Engineer: A phenylalanine stands out on a strand of our target, a bacterial protein with an IS200-like transposase domain. The target sequence is: MSHSFTKLWIHAIWATKNRQELIDFSIEKTVYDYIHNELIDLDCPARIINGMPDHIHVLFLLNPKKSLSDVIRQAKGGSSHCINGVNLIPEKFAWQTGYAAFAVSESQLDAVYNYIKNQKQHHLKKNGQDEFDDFVKLHGLNTP

The starting minibinder, 64 residues long, is: DIRLEGEGLTEEEAREALELARIAYFVARALAEAQGLDSMTLEGEFVFDAGNVASIEVRWRRWR

The predicted pose of the binder on its target:
């Protein structure tokens, strides 16, 4: 049908430096818009951006001619530059040094979109205790 | 459960990866629940400023 390649949807997650809760609800739309615009300029349109005061989720279509790491680095760098350039946040703003990225299949796209859309609900949680077991391994291990 | 594999990560990088992996675990849970699945695995990567990379596997399973 088309000469185009398989669409590659990316669910990216990254946080503010030291998980500082700097992105309150009064300014989050502006922050998300900065990221959105960076991605548009890279021809990597975001389907949705949402998050909490200390982290964000972005679901976007990766331009096959661009490196994922370059795209995310530009979106993070460009948005932080804009945030600081207009003093949107009283402190000097910085993102954490890294990001997580997961490829999203077409069959999972709607589920991921809805998860991101309802981000605030998911983090309200029923009870911080049973949210999940903190079982961090640099070599992997199943939970009991 | 959560599995992180990476070489030479600083303590700060490891802490950041852990926090993001925790978020990814809840993504896996939510996706499984929305689709009525008994388990969900997400595989992806953490990438850091210096180019260090750690692979991540997050597995949620309805066992409780």
């Amino acid at each position: 049908m088309s000469h185009s390649f398989t669409k590659l949807w990316i669910h990216a997650i990254w946080a503010t430096k030291n998980r500082q809760e700097l992105i309150d609800f009064s300014i989050e739309k502006t922050v998300y818009d900065y990221i959105h615009n960076e991605l548009i300029d890279l021809d990597c349109p975001a389907r949705i951006i949402n998050g909490m005061p200390d982290h964000i989720h972005v679901l976007f279509l990766l331009n096959p001619k661009k490196s994922l790491s370059d795209v995310i680095r530009q979106a993070k760098g460009g948005s932080s530059h804009c945030i600081n350039g207009v003093n949107l946040i009283p402190e000097k703003f910085a993102w954490q040094t890294g990001y997580a990225a997961f490829a999203v299949s077409e069959s999972q796209l709607d589920a991921v979109y809805n998860y991101i859309k309802n981000q605030k609900q998911h983090h309200l949680k029923k009870n911080g205790q049973d949210e999940f077991d903190d079982f961090v391994k640099l070599h992997g291990l199943n939970t009991p | 459960d959560i599995r992180l594999e990476g070489e030479g990560l600083t303590e700060e990088e490891a802490r950041e990866a852990l926090e993001l992996a925790r978020i990814a675990y809840f993504v896996a849970r939510a996706l499984a629940e929305a689709q009525g699945l008994d388990s969900m695995t997400l595989e992806g990567e953490f990438v850091f400023d210096a180019g260090n990379v750690a692979s991540i596997e997050v597995r949620w399973r309805r066992w409780r």

How do the two meet?

Analyst: All structures and binding effects here are computed predictions, not laboratory measurements. That phenylalanine is target F102, and binder A24, L42 and I56 gather around it. The binder's second strand pairs with the target backbone at Y99 and A101, while its helix lies across target I13 and Y115.

Engineer: What does E45V do, in the binder's second strand?

Analyst: It is predicted to impair binding greatly. E45 makes a backbone hydrogen bond with target A101, and with valine there is no reliable placement of the binder. Valine suits strands and could make the same bond, so the contacts don't explain the loss.

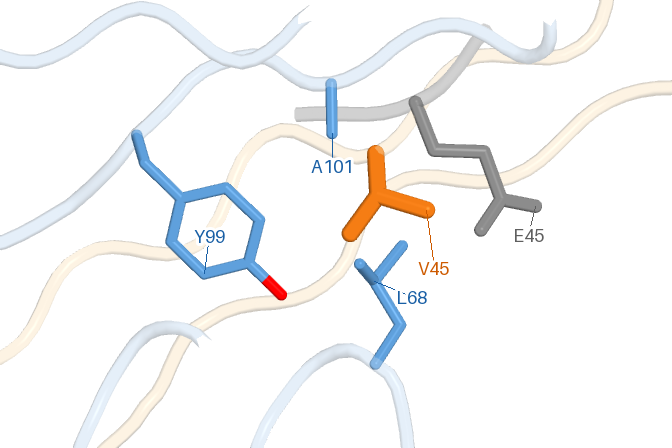
Binder swap E45V near target L68, Y99 and A101, with the old side chain gray, the new one orange and target residues blue. Throughout, dashed lines are the polar contacts of just the one model drawn; a bond that most other predictions lack is treated as absent in the text.

Engineer: And E45A, together with R3Y in the first strand?

Analyst: This design is predicted to bind far worse. In the parent sequence, R3 rests against target H139 and E45 pairs with target A101, but the variant's position is uncertain. Neither swap is isolated, although both designs lacking E45 fare badly, which suggests the glutamate matters.

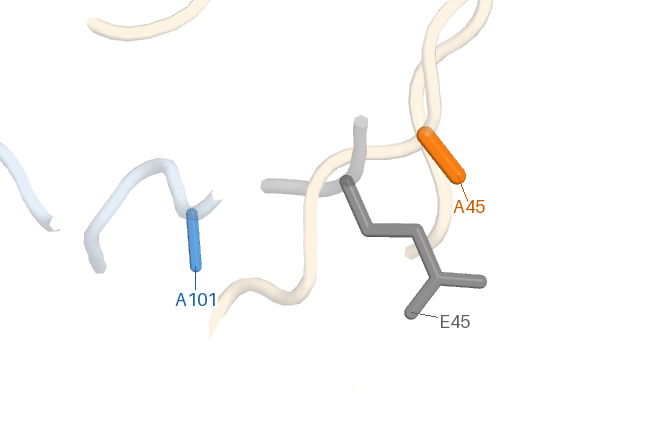
Binder swap E45A beside target A101.

Engineer: What about D49Y, in the loop after the second strand?

Analyst: Predicted binding is essentially unchanged. Tyrosine keeps the aspartate's contact with target T97 and reaches target R73, but loses the backbone hydrogen bond to T97. Gain and loss may cancel, and D49 stays.

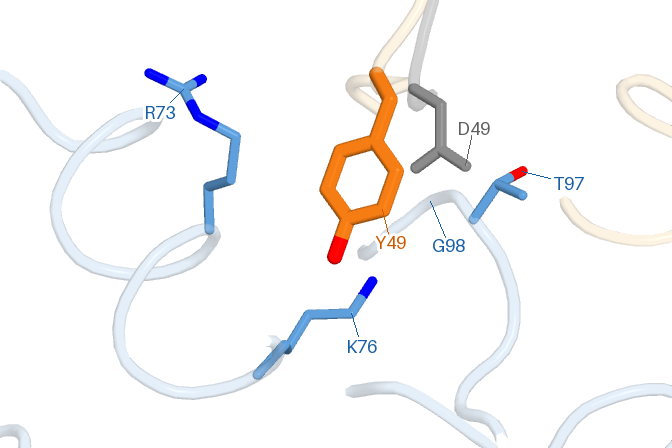
Binder swap D49Y with target R73, K76, T97 and G98.

Engineer: How does D1N fare, at the start of the chain?

Analyst: The modelled interaction gets stronger, and this becomes the parent sequence. D1 lies against target L141, whereas N1 only grazes target F135 and H139, and the binder shifts. Removing the negative charge may allow better seating, since the asparagine's own contacts seem too faint to explain the gain.

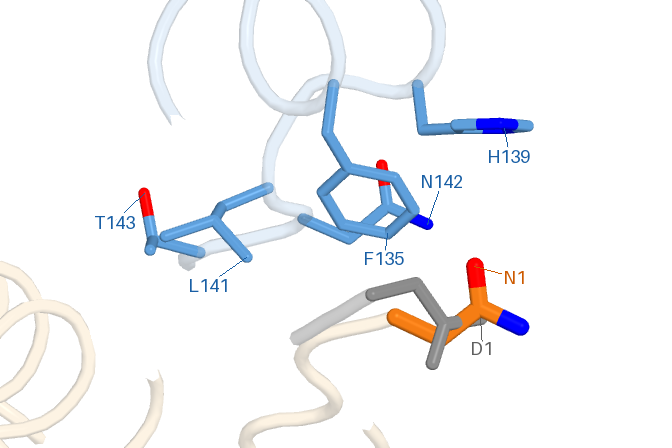
Binder swap D1N near target F135, H139 and L141.

Engineer: What happens with G44L, in the second strand?

Analyst: It is predicted to bind much worse. Glycine lightly brushes target A101 and F102, and the leucine design has no dependable bound arrangement. There is probably too little room for a large side chain beside the paired strands.

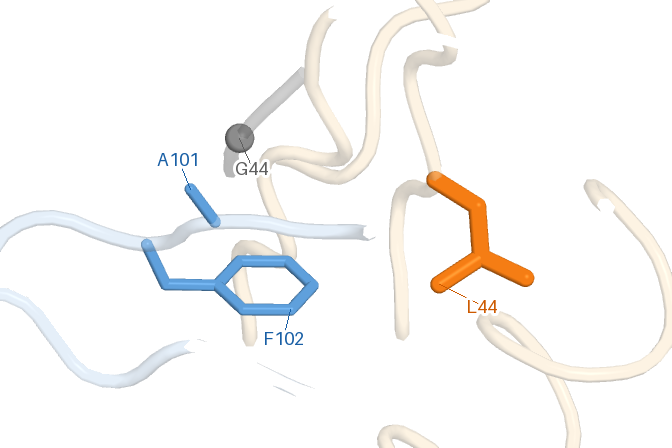
Binder swap G44L, laid onto the parent sequence's pose, by target A101 and F102.

Engineer: And V27F, in the helix?

Analyst: The modelled interaction gets far weaker. Valine fits against target H11 and Y115. Phenylalanine keeps both and adds target V112, but binder Q35 loses its hydrogen bond to target Q108. The ring may wedge the end of the helix away, so an extra contact need not mean a better fit.

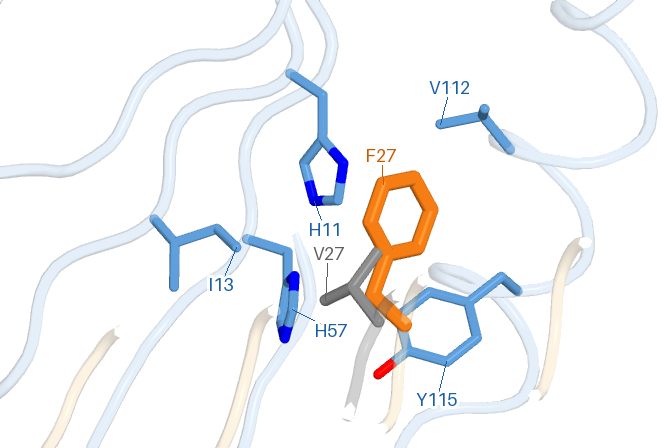
Binder swap V27F among target H11, V112 and Y115.

Engineer: What does W60R do, in the third strand?

Analyst: It is predicted to impair binding. Neither side chain touches the target consistently, so the effect looks indirect, perhaps through the binder's fold. Binder Y25 gains a hydrogen bond to target E131, but binder L20 leaves target W14, and the hydrogen bonds from binder Q35 and D49 to target Q108 and T97 disappear.

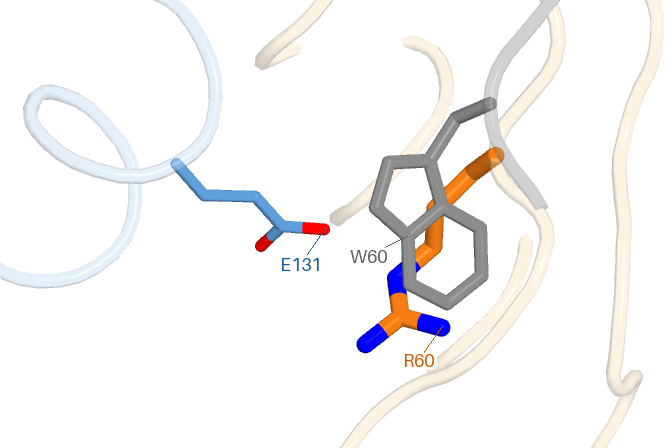
Binder swap W60R, shown with target E131.

Engineer: How about L4F in the first strand with I23S in the helix?

Analyst: That design is predicted to bind far worse. Binder position 4 goes from skimming target N142 to resting on target T143. I23 contacts target I13 and H55, while serine keeps only I13. Binder L20 also loses target W14 and Q96, and binder Q35 loses its hydrogen bond. A small polar residue plausibly leaves the interface underfilled, though either swap could be responsible.

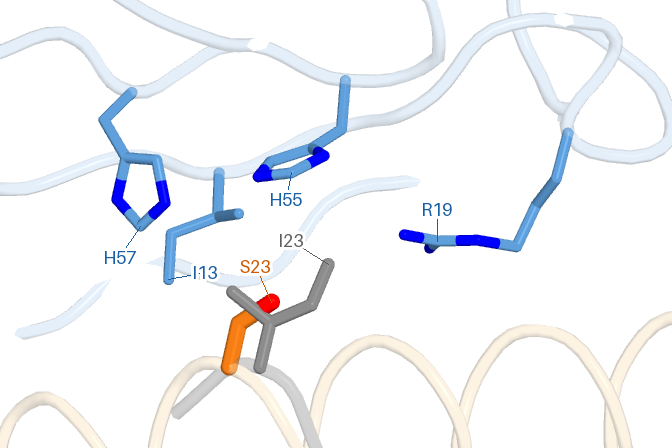
Binder swap I23S with target I13, R19, H55 and H57.

Engineer: What about A14S, early in the helix?

Analyst: The modelled interaction stays about the same, and the swap is not kept. Neither alanine nor serine holds a lasting contact in this arrangement, so the added hydroxyl seems to have little to act on.

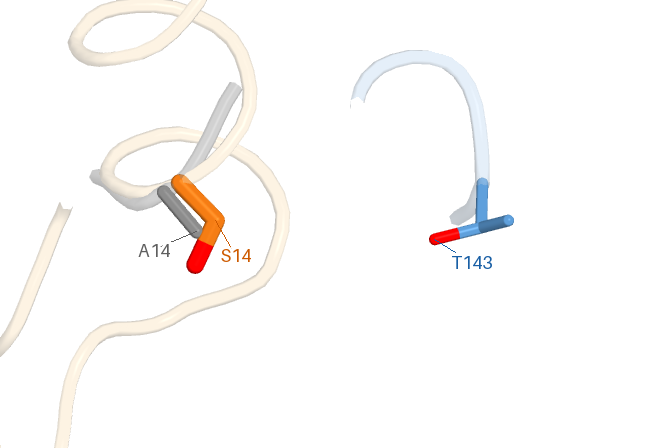
Binder swap A14S, shown with target T143.

Engineer: And L42E, in the second strand?

Analyst: The design is predicted to bind worse. Both side chains lie against target F102, so the difference is probably chemical. Leucine offers the ring a nonpolar surface, whereas glutamate brings a charge that is costly to shield from water.

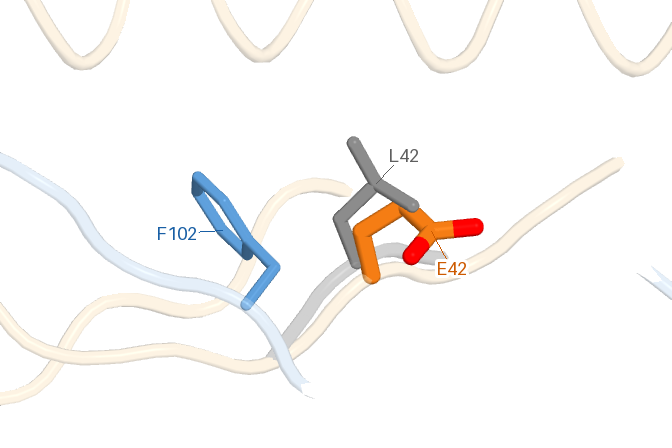
Binder swap L42E next to target F102.

Engineer: What comes of F26D in the helix with W63R near the chain's end?

Analyst: Together they are predicted to improve binding, and both enter the parent sequence. F26 lies against target G128, Q129 and F132. Aspartate instead hydrogen bonds to target Y115 and H122, whose side chains are good partners for a carboxylate. R63 reaches target E131, where tryptophan has no stable contact, and binder E16 gains a hydrogen bond to the backbone of target G98. Either swap could supply the benefit.

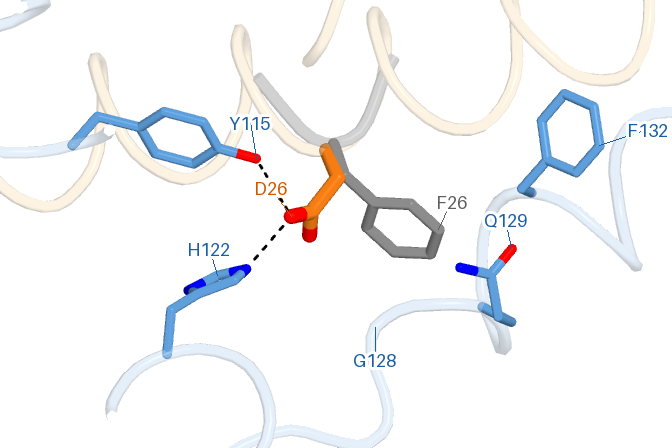
Binder swap F26D with target Y115, H122, G128, Q129 and F132.

Engineer: How do the helix swaps E16T and L18W fare together?

Analyst: Predicted binding holds level, so neither is kept. E16 hydrogen bonds to target T97 and G98, while threonine bonds to target Q96. L18 hardly reaches target F132, while tryptophan settles against target F135, L138 and L141. Binder E12 gains contacts with target Q96 and T97, but binder D49 loses its backbone bond. These changes may offset one another.

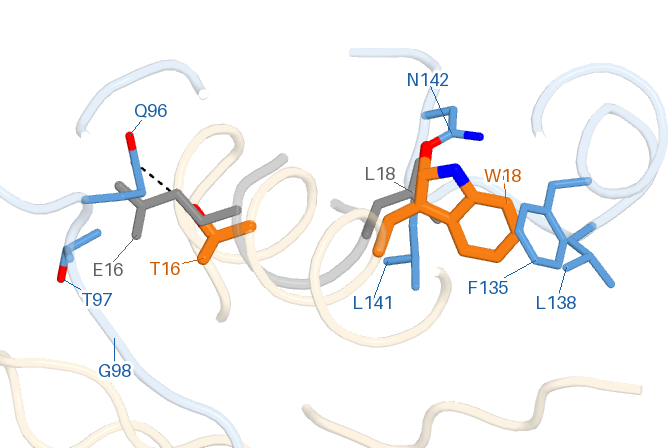
Binder swaps E16T and L18W with target Q96, T97, G98, F135, L138 and L141.

Engineer: What about E12F in the helix with D49I in the loop?

Analyst: The modelled interaction gets weaker. E12 forms a salt bridge with target K17, and phenylalanine finds no steady partner. Isoleucine preserves the backbone bond and packing with target T97. Elsewhere, binder E16 and F48 lose packing against target T97 and G98, respectively. The missing salt bridge is a plausible cause, but the swaps aren't separated.

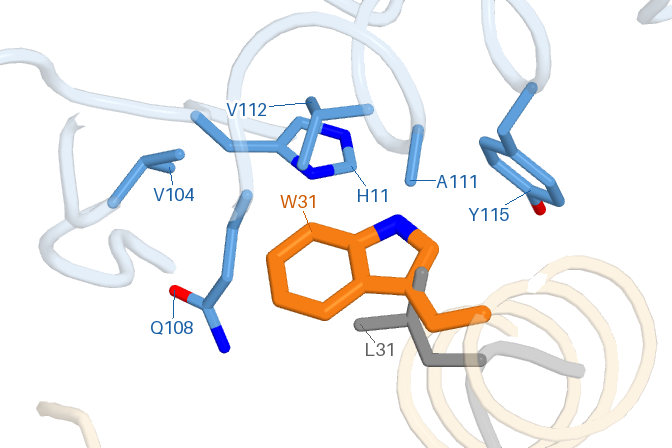
Binder swap L31W with target H11, A111, V112 and Y115.

Engineer: And L31W, toward the end of the helix?

Analyst: Against the same parent sequence, it is predicted to impair binding severely. Leucine nestles against target A111 and V112, and with tryptophan no trustworthy complex emerges. The double ring is probably too bulky where the two helices meet.

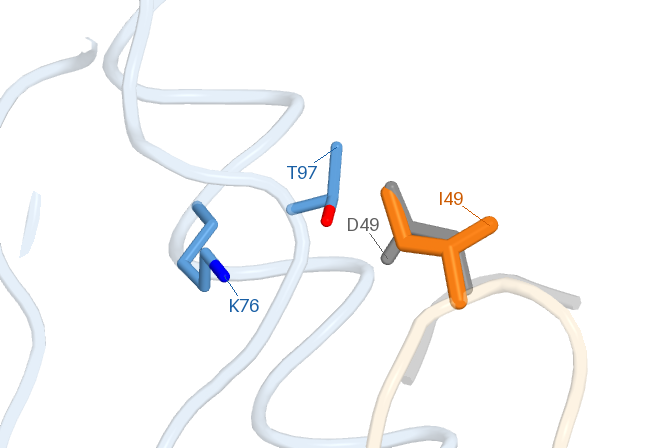
Binder swap D49I beside target K76 and T97.

Engineer: What does E16D in the helix do with F48S in the second strand?

Analyst: This design is predicted to bind far better and becomes the parent sequence. The shorter aspartate keeps the contact with target Q96 and the hydrogen bonds to target T97, but not the bond to G98. F48 presses on target G98, while serine only brushes T97 and G98. The binder shifts: its G6 pairs with the backbone of target H139, its E12 meets target T97, and its R22 forms a salt bridge with target D134, though its F46 leaves target A100. Smaller side chains may permit this reseating, but neither swap can be credited alone.

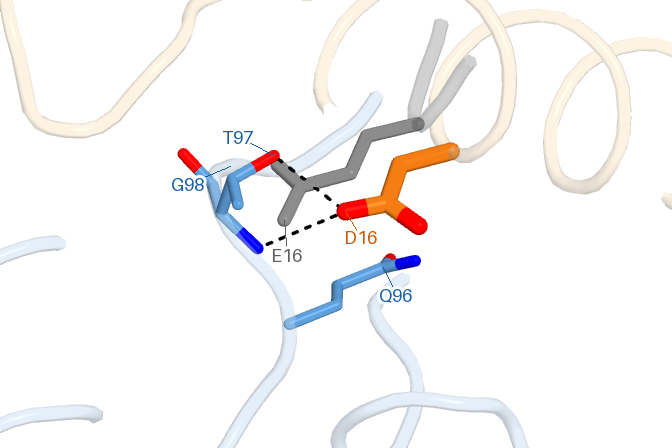
Binder swap E16D with target Q96, T97 and G98.

Engineer: And R22N, midway along the helix?

Analyst: There is no clear change in predicted binding, so R22 stays. Asparagine gives up the salt bridge with target D134 and finds no regular partner, while binder D16 gains packing on target T97. That salt bridge appears dispensable.

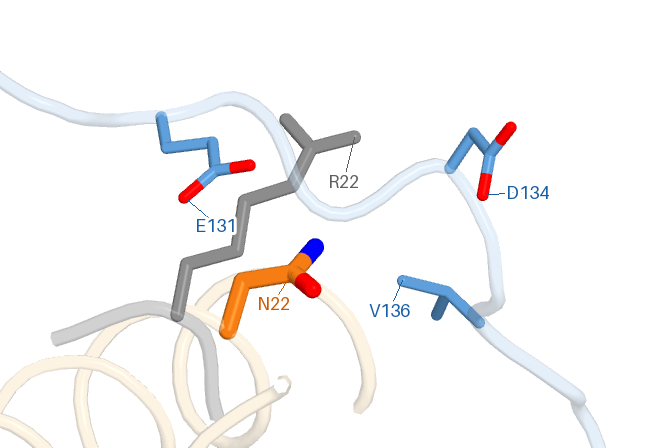
Binder swap R22N near target E131, D134 and V136.

Engineer: Which design comes out best overall?

Analyst: The one carrying D1N, E16D, F26D, F48S and W63R, which is predicted to bind far better than the start, with a confidently modelled interface. Its sequence is: NIRLEGEGLTEEEARDALELARIAYDVARALAEAQGLDSMTLEGEFVSDAGNVASIEVRWRRRR

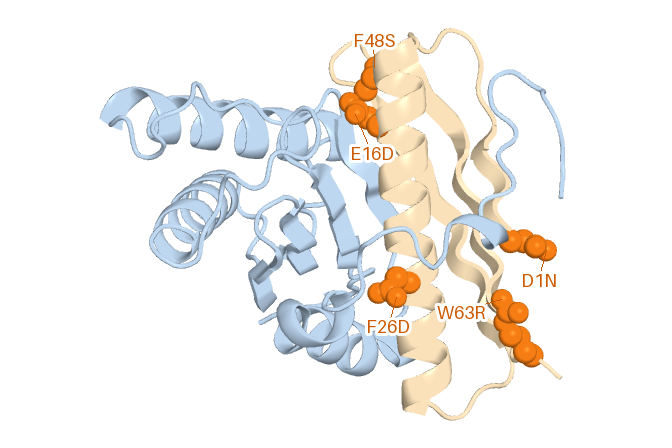
The whole final complex, with the target pale blue, the binder pale orange and side chains that differ from the start as orange spheres.

Engineer: So what does this target want from a binder?

Analyst: The predictions favor a strand that pairs with target Y99 and A101, keeping glycine at binder position 44 and glutamate at 45. They favor nonpolar cover for target F102 from binder A24, L42 and I56, and a helix face of moderately sized aliphatic residues, L20, I23, V27 and L31, running from target I13 to V112.

Around that core, the favored design is polar: binder E12 meets target K17, binder D16 meets target T97, and binder D26 meets target Y115 and H122, with a small serine at binder position 48 and arginine at 63. The evidence for these comes from paired swaps, while asparagine at position 1 is favored on its own. The predictions argue against extra bulk at binder positions 27, 31 and 44, a negative charge against target F102, and arginine in place of binder W60, even though that residue makes no steady contact.